A protein surface that combines an exposed strand, a proline-rich loop and a stretch of helix poses a mixed chemical problem. Its backbone groups need hydrogen-bond partners, its greasy side chains need cover, and its scattered charges must be accommodated, all by one small fold. Here that surface belongs to SecB, a protein-export chaperone from Flavobacteriaceae, and the fold is a 69-residue minibinder. All the structures and binding effects that follow are computed, and none has been measured.

The target sequence: MANQASFQLNDYIFNEIMLRFDKELPKELTVDIMPSGIFHIKNNSFDLTIEFIAFKDNDTKNPFIKIKCNGNFLFQNIKSQDEIPEYFYSNSIAILFPYLRAFISVLTLQSNIPPLVLPTYNLSNLEKPLKENTTINE

The starting binder: SLKFKVLWDREDQLVGVFEALFDVFIASGGTPEEFKDYIETGPLRDYYEKLTDDQKDALDEYLEEFLNQ

Modelled complex:
């Protein structure tokens, strides 16, 4: 919680936004949240990407909503991936997630459909997928 | 990845939008006062005015819980 000495969110962007449906969104959706990362050694920075899709009937190839959010995090004194604090993976997701959650809600509201509000789910389950999908960029 | 089902209905969702937006205002270094000004005068003000009195009270309670931390 008070881990400010190791890293901070520098900036974020939504670089992929899609909302597509025929008549109306179904009342029940399945959402999938997929984190990934790129550690940049030269810049001492980490690009966290959170991909969000919403779909029905296991049809992940034709989602109703697809959003990618990228957050750029700066470390103060890290020279390799092994030095990334273990708590960074869960904490970076927790820092970026409110922006994604609010964006989805505003997008759906402004589209004049029922606004989608993601629940306050325990995001710690995303730590392992993030670590497994993190690469290094020289 | 993390999969879960979402069931939504129109009656509850509008106040949840403002609660989610409040969370990002605070995360960005904003204050509850700046948030209130934003929703009352900003691009979402027409949606804020559609909230019922009970929904506005629920939002005020959400903001108040932040102030008691």
């Amino acid at each position: 919680m008070a881990n400010q000495a190791s890293f901070q969110l520098n900036d974020y962007i939504f670089n992929e936004i899609m909302l597509r449906f025929d008549k109306e969104l179904p009342k029940e959706l399945t959402v999938d949240i997929m984190p990934s990362g790129i550690f940049h050694i030269k810049n001492n920075s980490f690009d966290l990407t959170i991909e969000f899709i919403a779909f029905k009937d296991n049809d992940t190839k034709n989602p109703f909503i697809k959003i990618k959010c990228n957050g750029n995090f700066l470390f103060q004194n890290i020279k390799s991936q092994d030095e990334i604090p273990e708590y960074f993976y869960s904490n970076s997701i927790a820092i970026l997630f409110p922006y994604l959650r609010a964006f989805i809600s505003v997008l759906t509201l402004q589209s004049n459909i029922p606004p989608l509000v993601l629940p306050t789910y325990n995001l710690s389950n995303l730590e392992k997928p993030l670590k497994e999908n993190t690469t290094i960029n020289e | 990845s993390l999969k879960f089902k979402v069931l939504w209905d129109r009656e509850d969702q509008l106040v949840g939008v403002f609660e989610a937006l409040f969370d990002v205002f605070i995360a960005s270094g904003g204050t509850p006062e700046e948030f209130k000004d934003y929703i009352e005068t900003g691009p979402l003000r027409d949606y804020y005015e559609k909230l019922t009195d009970d929904q506005k009270d629920a939002l005020d309670e959400y903001l108040e819980e932040f102030l008691n931390q």

The starting binder has no reliable predicted position on SecB. Each trial mutates the best design so far and is judged against it.

Trial 1. If the L2Q, K3M, L21D, A27I variant were made, would it lose grip on the target?

Result: Yes, its predicted grip loosens. The binder's strand trades a leucine for a polar side chain and gives up a positive charge, while its first helix gains an acid and a branched side chain. With no dependable pose before or after, contacts cannot explain the loss.

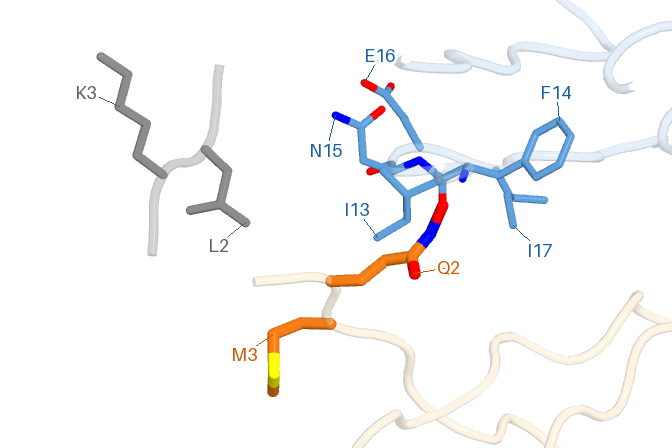
L2Q and K3M near target I13, F14, N15, E16 and I17, with the old binder laid onto the new pose, old side chains in gray, new ones in orange and target residues in blue. In every panel, a dashed line is a polar contact in that particular model; the text counts only contacts that most of the models share.

Trial 2. Is the F4W, V17A, L21F, D23N variant predicted to be a stronger binder than the best design so far?

Result: No, weaker. The strand gets a larger ring, and the first helix has its hydrophobic bulk redistributed and an acid neutralized. The binder's placement remains uncertain.

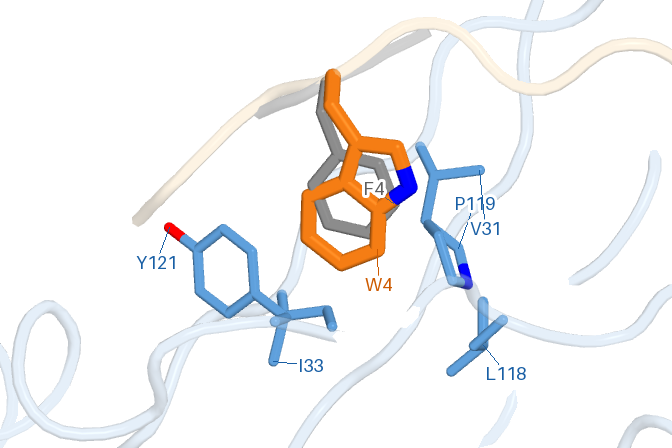
F4W with target V31, I33, L118, P119 and Y121.

Trial 3. Does S1I weaken the modelled interaction between binder and target?

Result: Yes, it weakens it. A greasy side chain replaces the small hydroxyl-bearing one at the binder's tip, but there is no trustworthy interface to show why that hurts.

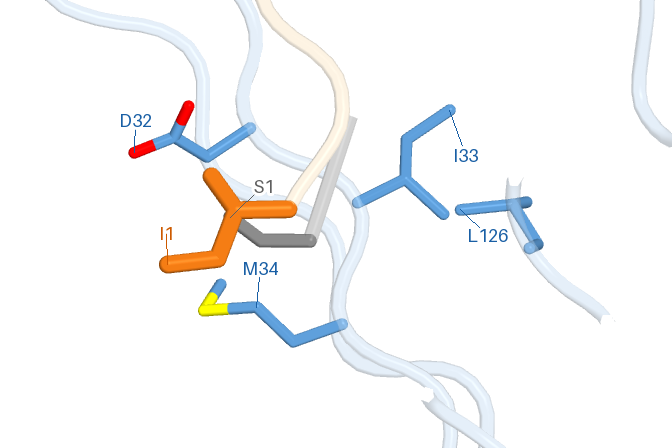
S1I with target D32, I33, M34 and L126.

Trial 4. Does A20Y reduce the binder's predicted affinity?

Result: Yes, it reduces it. Tyrosine adds a large ring to the first helix, where alanine has only a methyl group, and the binder still finds no definite seat.

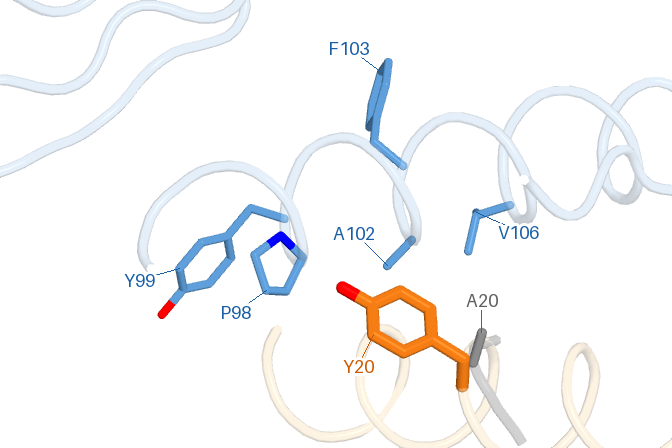
A20Y with target P98, Y99, A102, F103 and V106, the old binder laid onto the new pose.

Trial 5. Would the L2K, L7Q variant lose grip on the target?

Result: Yes, its grip is expected to loosen. Both strand leucines become polar, leaving less greasy surface to bury, though without a settled pose that explanation is only a guess.

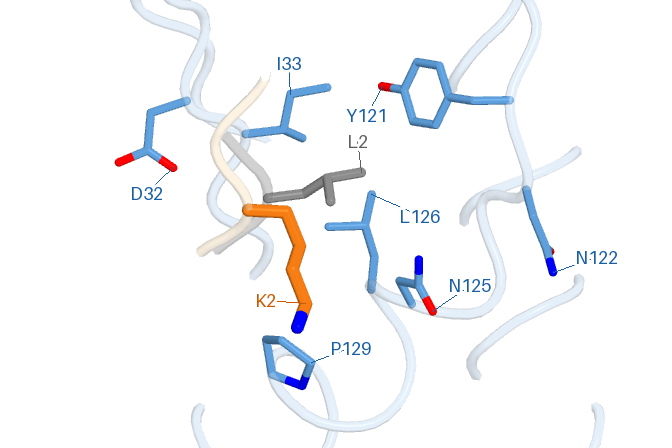
L2K with target D32, I33, Y121, N122, N125, L126 and P129.

Trial 6. Is the L2M, V6A, D23N, A27Y variant a stronger binder in the model?

Result: No, weaker. The strand loses a valine, a residue well suited to extended backbone, and gains a flexible methionine. The first helix sheds a charge and adds a ring. No credible pose emerges to separate these effects.

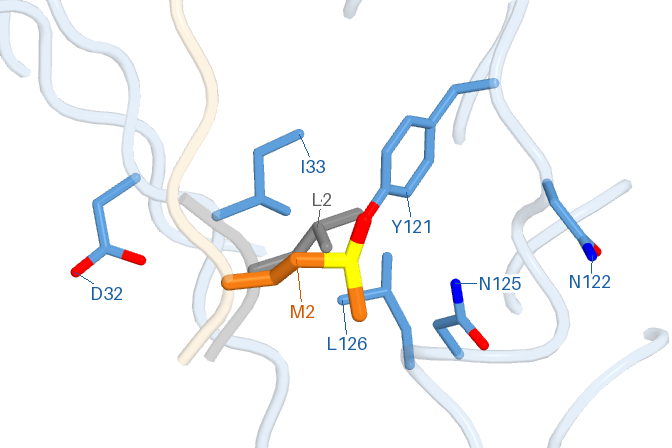
L2M with target D32, I33, Y121, N122, N125 and L126.

Trial 7. Do K5R, L7Y, A20E and A27F weaken the computed interaction?

Result: Yes, they weaken it. The strand keeps its charge and gains an aromatic ring, while two helix alanines grow into an acid and another ring. The docking stays too uncertain to interpret.

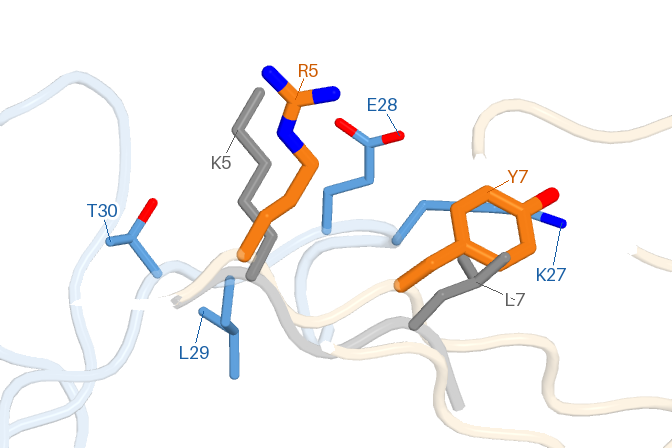
L7Y and K5R with target K27, E28, L29 and T30.

Trial 8. Do K5L and V6N reduce the predicted affinity?

Result: Yes, they reduce it. This pair reverses the polar and greasy pattern of two strand neighbors, which point to opposite faces. Again, no reliable contacts are available to supply a cause.

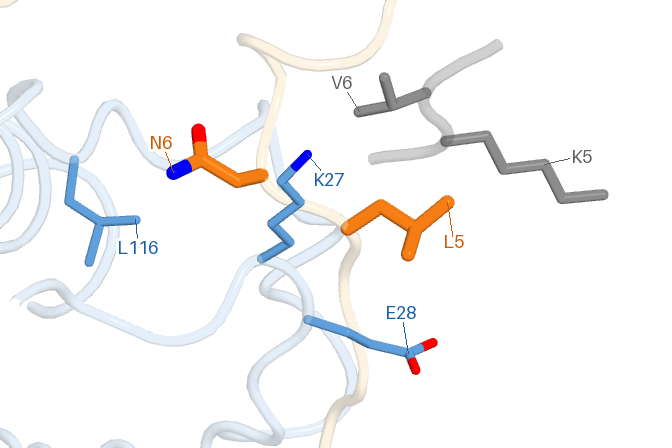
V6N and K5L with target K27, E28 and L116, the old binder laid onto the new pose.

Trial 9. If the F4M, L21F variant were made, would its grip slip?

Result: Yes, the modelled grip loosens. An aromatic ring leaves the strand and another appears on the first helix, with the pose still unresolved. The starting sequence remains the best design so far.

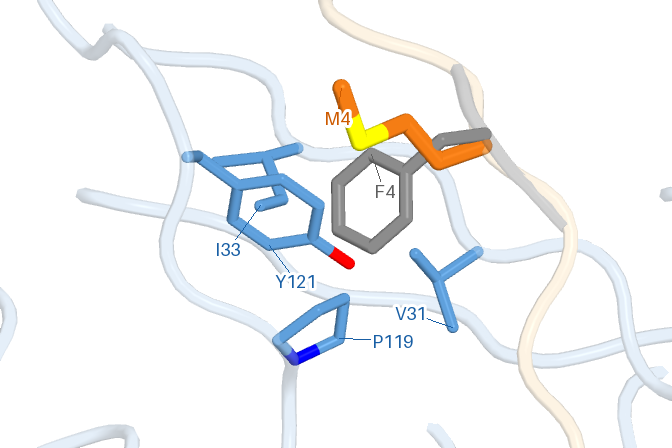
F4M with target V31, I33, P119 and Y121.

Trial 10. Is the W8L, L44Y variant expected to be a stronger binder?

Result: Yes, much stronger, and both mutations are carried forward. The binder now takes a definite pose, its strand paired with the target's. The new L8, in the loop just past that strand, nestles against target L25, L29 and L116 and forms a backbone hydrogen bond with target K27. In another loop, binder Y44 rests on the target helix at V106 and L109.

Leucine may fit a hydrophobic corner that is awkward for tryptophan, and tyrosine may reach helix surface that leucine cannot. Because the mutations arrive together, neither can claim the gain alone.

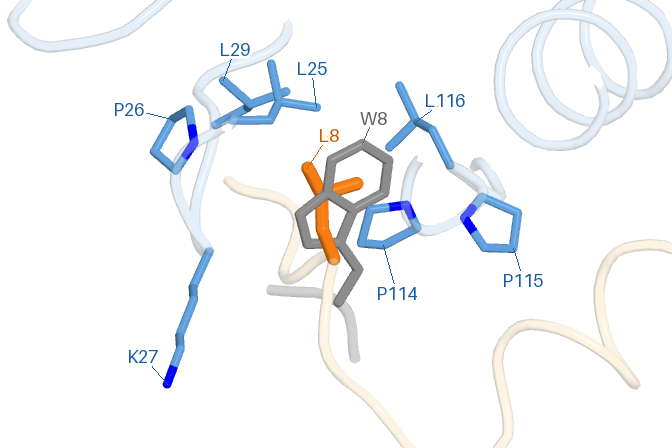
W8L with target L25, P26, K27, L29, P114, P115 and L116.

Trial 11. Do L7E and L21R weaken the predicted interaction?

Result: No, it is essentially unaffected, and the mutations are not kept. Binder L7 lies against target E28, so glutamate there brings like charges together. Binder L21 touches target V106, whereas arginine only grazes A102, and binder Y44 loses target L109.

These look like costs, but binder L8, R10 and Q13 pick up contacts with target P26, P114 and V117, respectively. The gains may offset the losses.

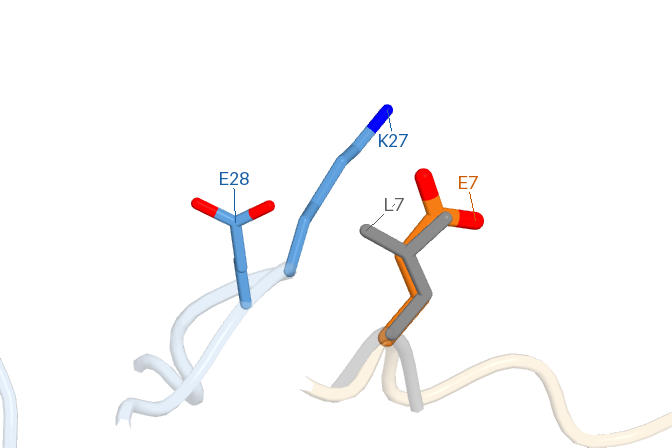
L7E with target K27 and E28.

Trial 12. Does S1F reduce the computed affinity?

Result: Yes, it reduces it. Binder S1 touches target M34 and hydrogen-bonds to D32. Phenylalanine keeps the M34 contact but has no hydroxyl to offer. Binder L8 and R10 gain contacts with the target's proline-rich loop, while binder D9 leaves target K27. Taken with S1I, this suggests that the tip has little use for hydrophobic bulk.

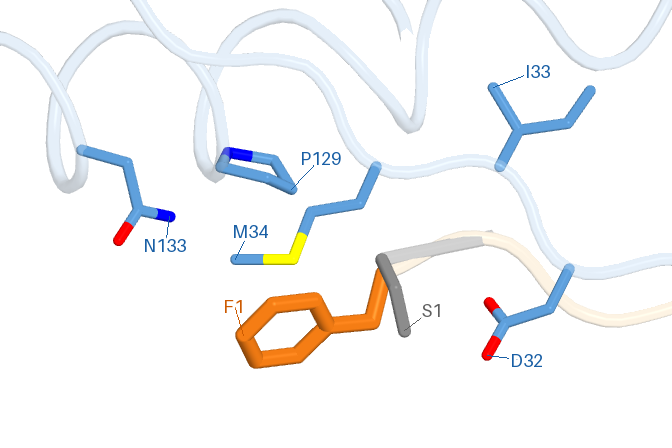
S1F with target D32, I33, M34, P129 and N133.

Trial 13. Would the Q13N variant lose grip on the target?

Result: No, its predicted grip tightens greatly, and N13 is carried forward. In the binder's first helix, glutamine and asparagine both touch target P115 and hydrogen-bond to its backbone. The differences lie nearby: binder R10 gains hydrogen bonds to the side chain and backbone of target N112, binder L8 reaches target P26, and binder D9 parts from target K27.

An amide that is one carbon shorter may let this region sit more snugly on the target loop. That is an inference, since the contacts at position 13 do not themselves explain so large a gain.

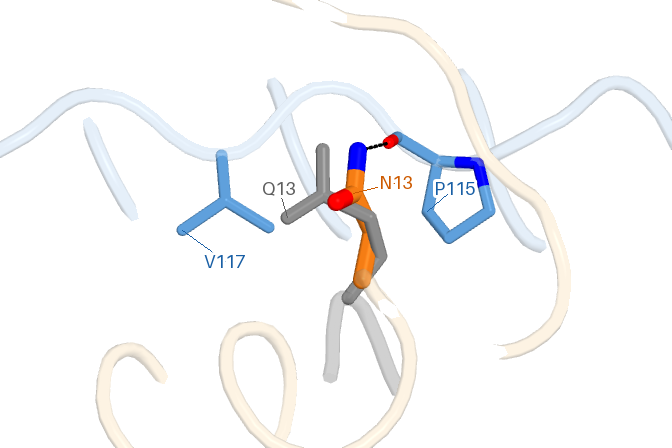
Q13N with target P115 and V117.

Trial 14. Is the L2R, K5L, V6L, D9F variant predicted to bind more strongly than the best design so far?

Result: No, far more weakly. The binder's strand slips by one residue. Its L5 now pairs with target V31, and its L7 takes over the backbone bond to L29 from position 6, which turns toward target E28. The salt bridge from binder K5 to E28 disappears. Binder R2 forms a salt bridge with target D32, but gives up leucine's backbone bond to I33 and its contacts with N122 and L126.

Binder F9 fills the hydrophobic corner around target L25, L29 and L116, where D9 merely brushes nearby P114 and P115. Even that generous packing does not rescue the design, probably because the original strand alignment is worth more.

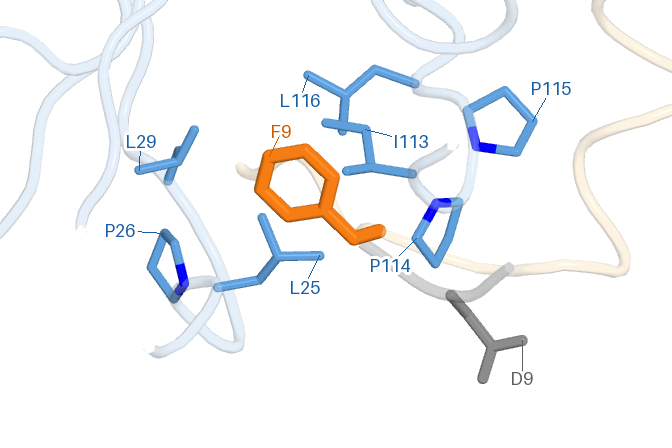
D9F with target L25, P26, L29, I113, P114, P115 and L116.

Trial 15. Do V6L and L8M weaken the modelled interaction?

Result: Yes, they weaken it. Both binder positions keep their backbone bonds, but the side chains settle differently. V6 touches target L29, V31 and L116, while leucine retains only V31. M8 reaches target F64 and P114 but loses the packing of L8 against K27 and L116. Binder R10 also loses its bond to the target N112 side chain.

With both residues pulled off target L116, shape appears to matter here as well as greasiness, although the blame cannot be divided.

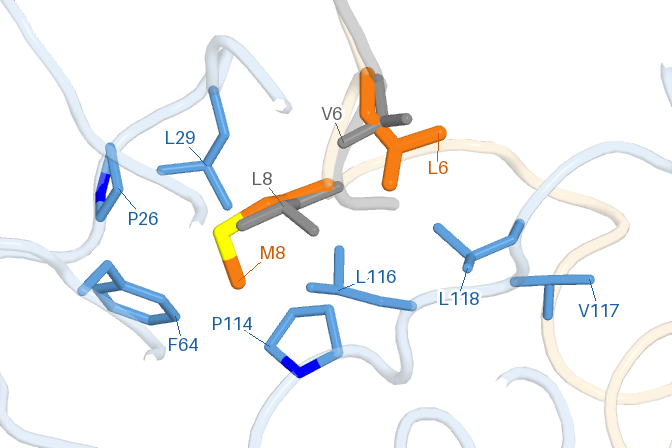
L8M and V6L with target P26, L29, F64, P114, L116, V117 and L118.

Trial 16. Do K3R, F4M, V24A and L67E reduce the predicted affinity?

Result: No, they raise it, and all four are carried forward. On the binder's strand, R3 keeps lysine's contacts with target T30 and D32, adds F55, and forms a salt bridge with D32, which suits its long, flat, charged side chain. M4 keeps the backbone bond to target V31 and the packing on V31 and P119, but loses phenylalanine's contacts with I33 and L118.

In the first helix, A24 only skims target P98, Y99 and A102, where valine makes fuller contact. The smaller residue may let the helix approach, since binder A27 now meets P98 and binder S28 gains a backbone hydrogen bond with Y99. Binder position 67 has no lasting target contact before or after.

The gain belongs to the group, and F4M also appears in the unsuccessful trial 9. It comes despite binder S1 losing its bond to target D32, so that bond seems dispensable.

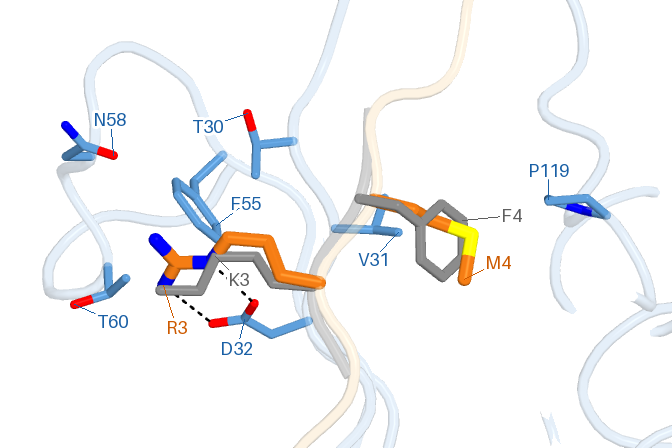
F4M and K3R with target T30, V31, D32, F55, N58, T60 and P119.

Trial 17. If the L2F variant were made, would it lose grip?

Result: Yes, its computed grip loosens. Phenylalanine preserves the binder's backbone bond to target I33 and its contacts with N122 and L126, and even adds N125. The contacts do not explain the decline, though a rigid ring may fit less comfortably than leucine.

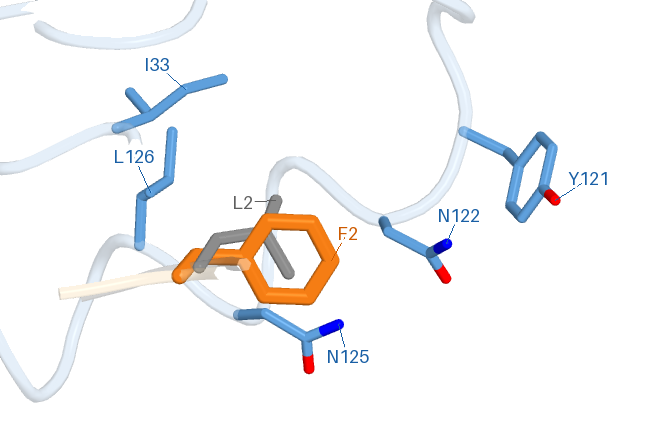
L2F with target I33, Y121, N122, N125 and L126.

Trial 18. Is the L2A, M4V, V17I, Y62F variant expected to be a stronger binder?

Result: No, much weaker. Binder A2 loses the pairing with target I33 and the packing on N122 and L126, making backbone bonds with D32 and Y121 instead. Binder V4 stays paired with target V31, but its side chain leaves V31 and P119 for Y121. In the binder's helices, I17 adds target V117 to valine's contacts with S105 and P115, and F62 loses tyrosine's faint touch on target R101.

Binder R10 and L21 also lose contacts with target N112 and V106, respectively. Shrinking two strand side chains plausibly unseats that end of the binder, but no single mutation is isolated.

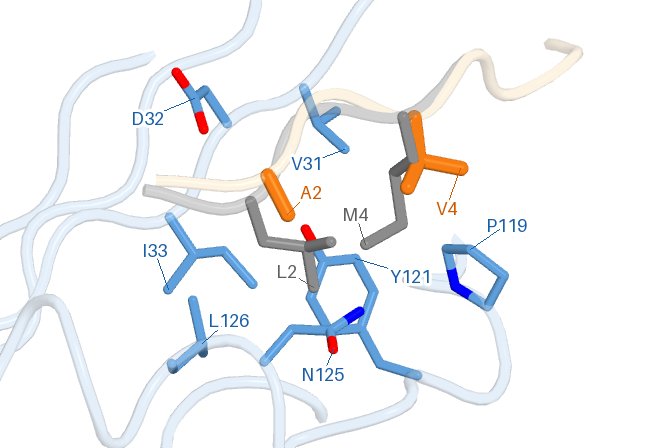
L2A and M4V with target V31, D32, I33, P119, Y121, N125 and L126.

The best design overall comes from trial 16 and carries K3R, F4M, W8L, Q13N, V24A, L44Y and L67E. It has a confidently modelled interface and is predicted to bind far better than the start.

Its sequence: SLRMKVLLDREDNLVGVFEALFDAFIASGGTPEEFKDYIETGPYRDYYEKLTDDQKDALDEYLEEFENQ

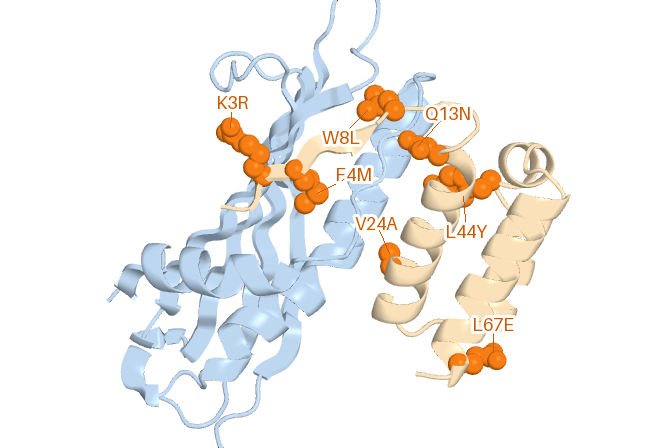
The whole final complex, with the target in pale blue, the binder in pale orange and side chains that differ from the start as orange spheres.

For this target, the predictions favor a strand held in one alignment, with binder positions 2, 4, 6 and 8 bonding to the backbone of target I33, V31, L29 and K27. Those positions want moderately sized hydrophobic side chains: leucine, methionine, valine and leucine in the best design. On the opposite face, positive residues at binder positions 3 and 5 complement target D32 and E28.

Beside the target's proline-rich loop, the clearest single preference is for asparagine over glutamine at binder position 13, bonding to the P115 backbone while binder R10 engages N112. Along the target helix, the favored design places binder V17, L21, Y44 and Y47 against S105, V106 and L109. It pairs binder D23 with target R101 and keeps binder positions 20, 24 and 27 small, although these features lack separate tests in the docked binder.

The predictions argue against hydrophobic bulk at binder position 1 and phenylalanine at position 2. They also disfavor combinations that shift the strand, shrink its hydrophobic side chains or draw them away from target L116, even when those changes bring new contacts elsewhere.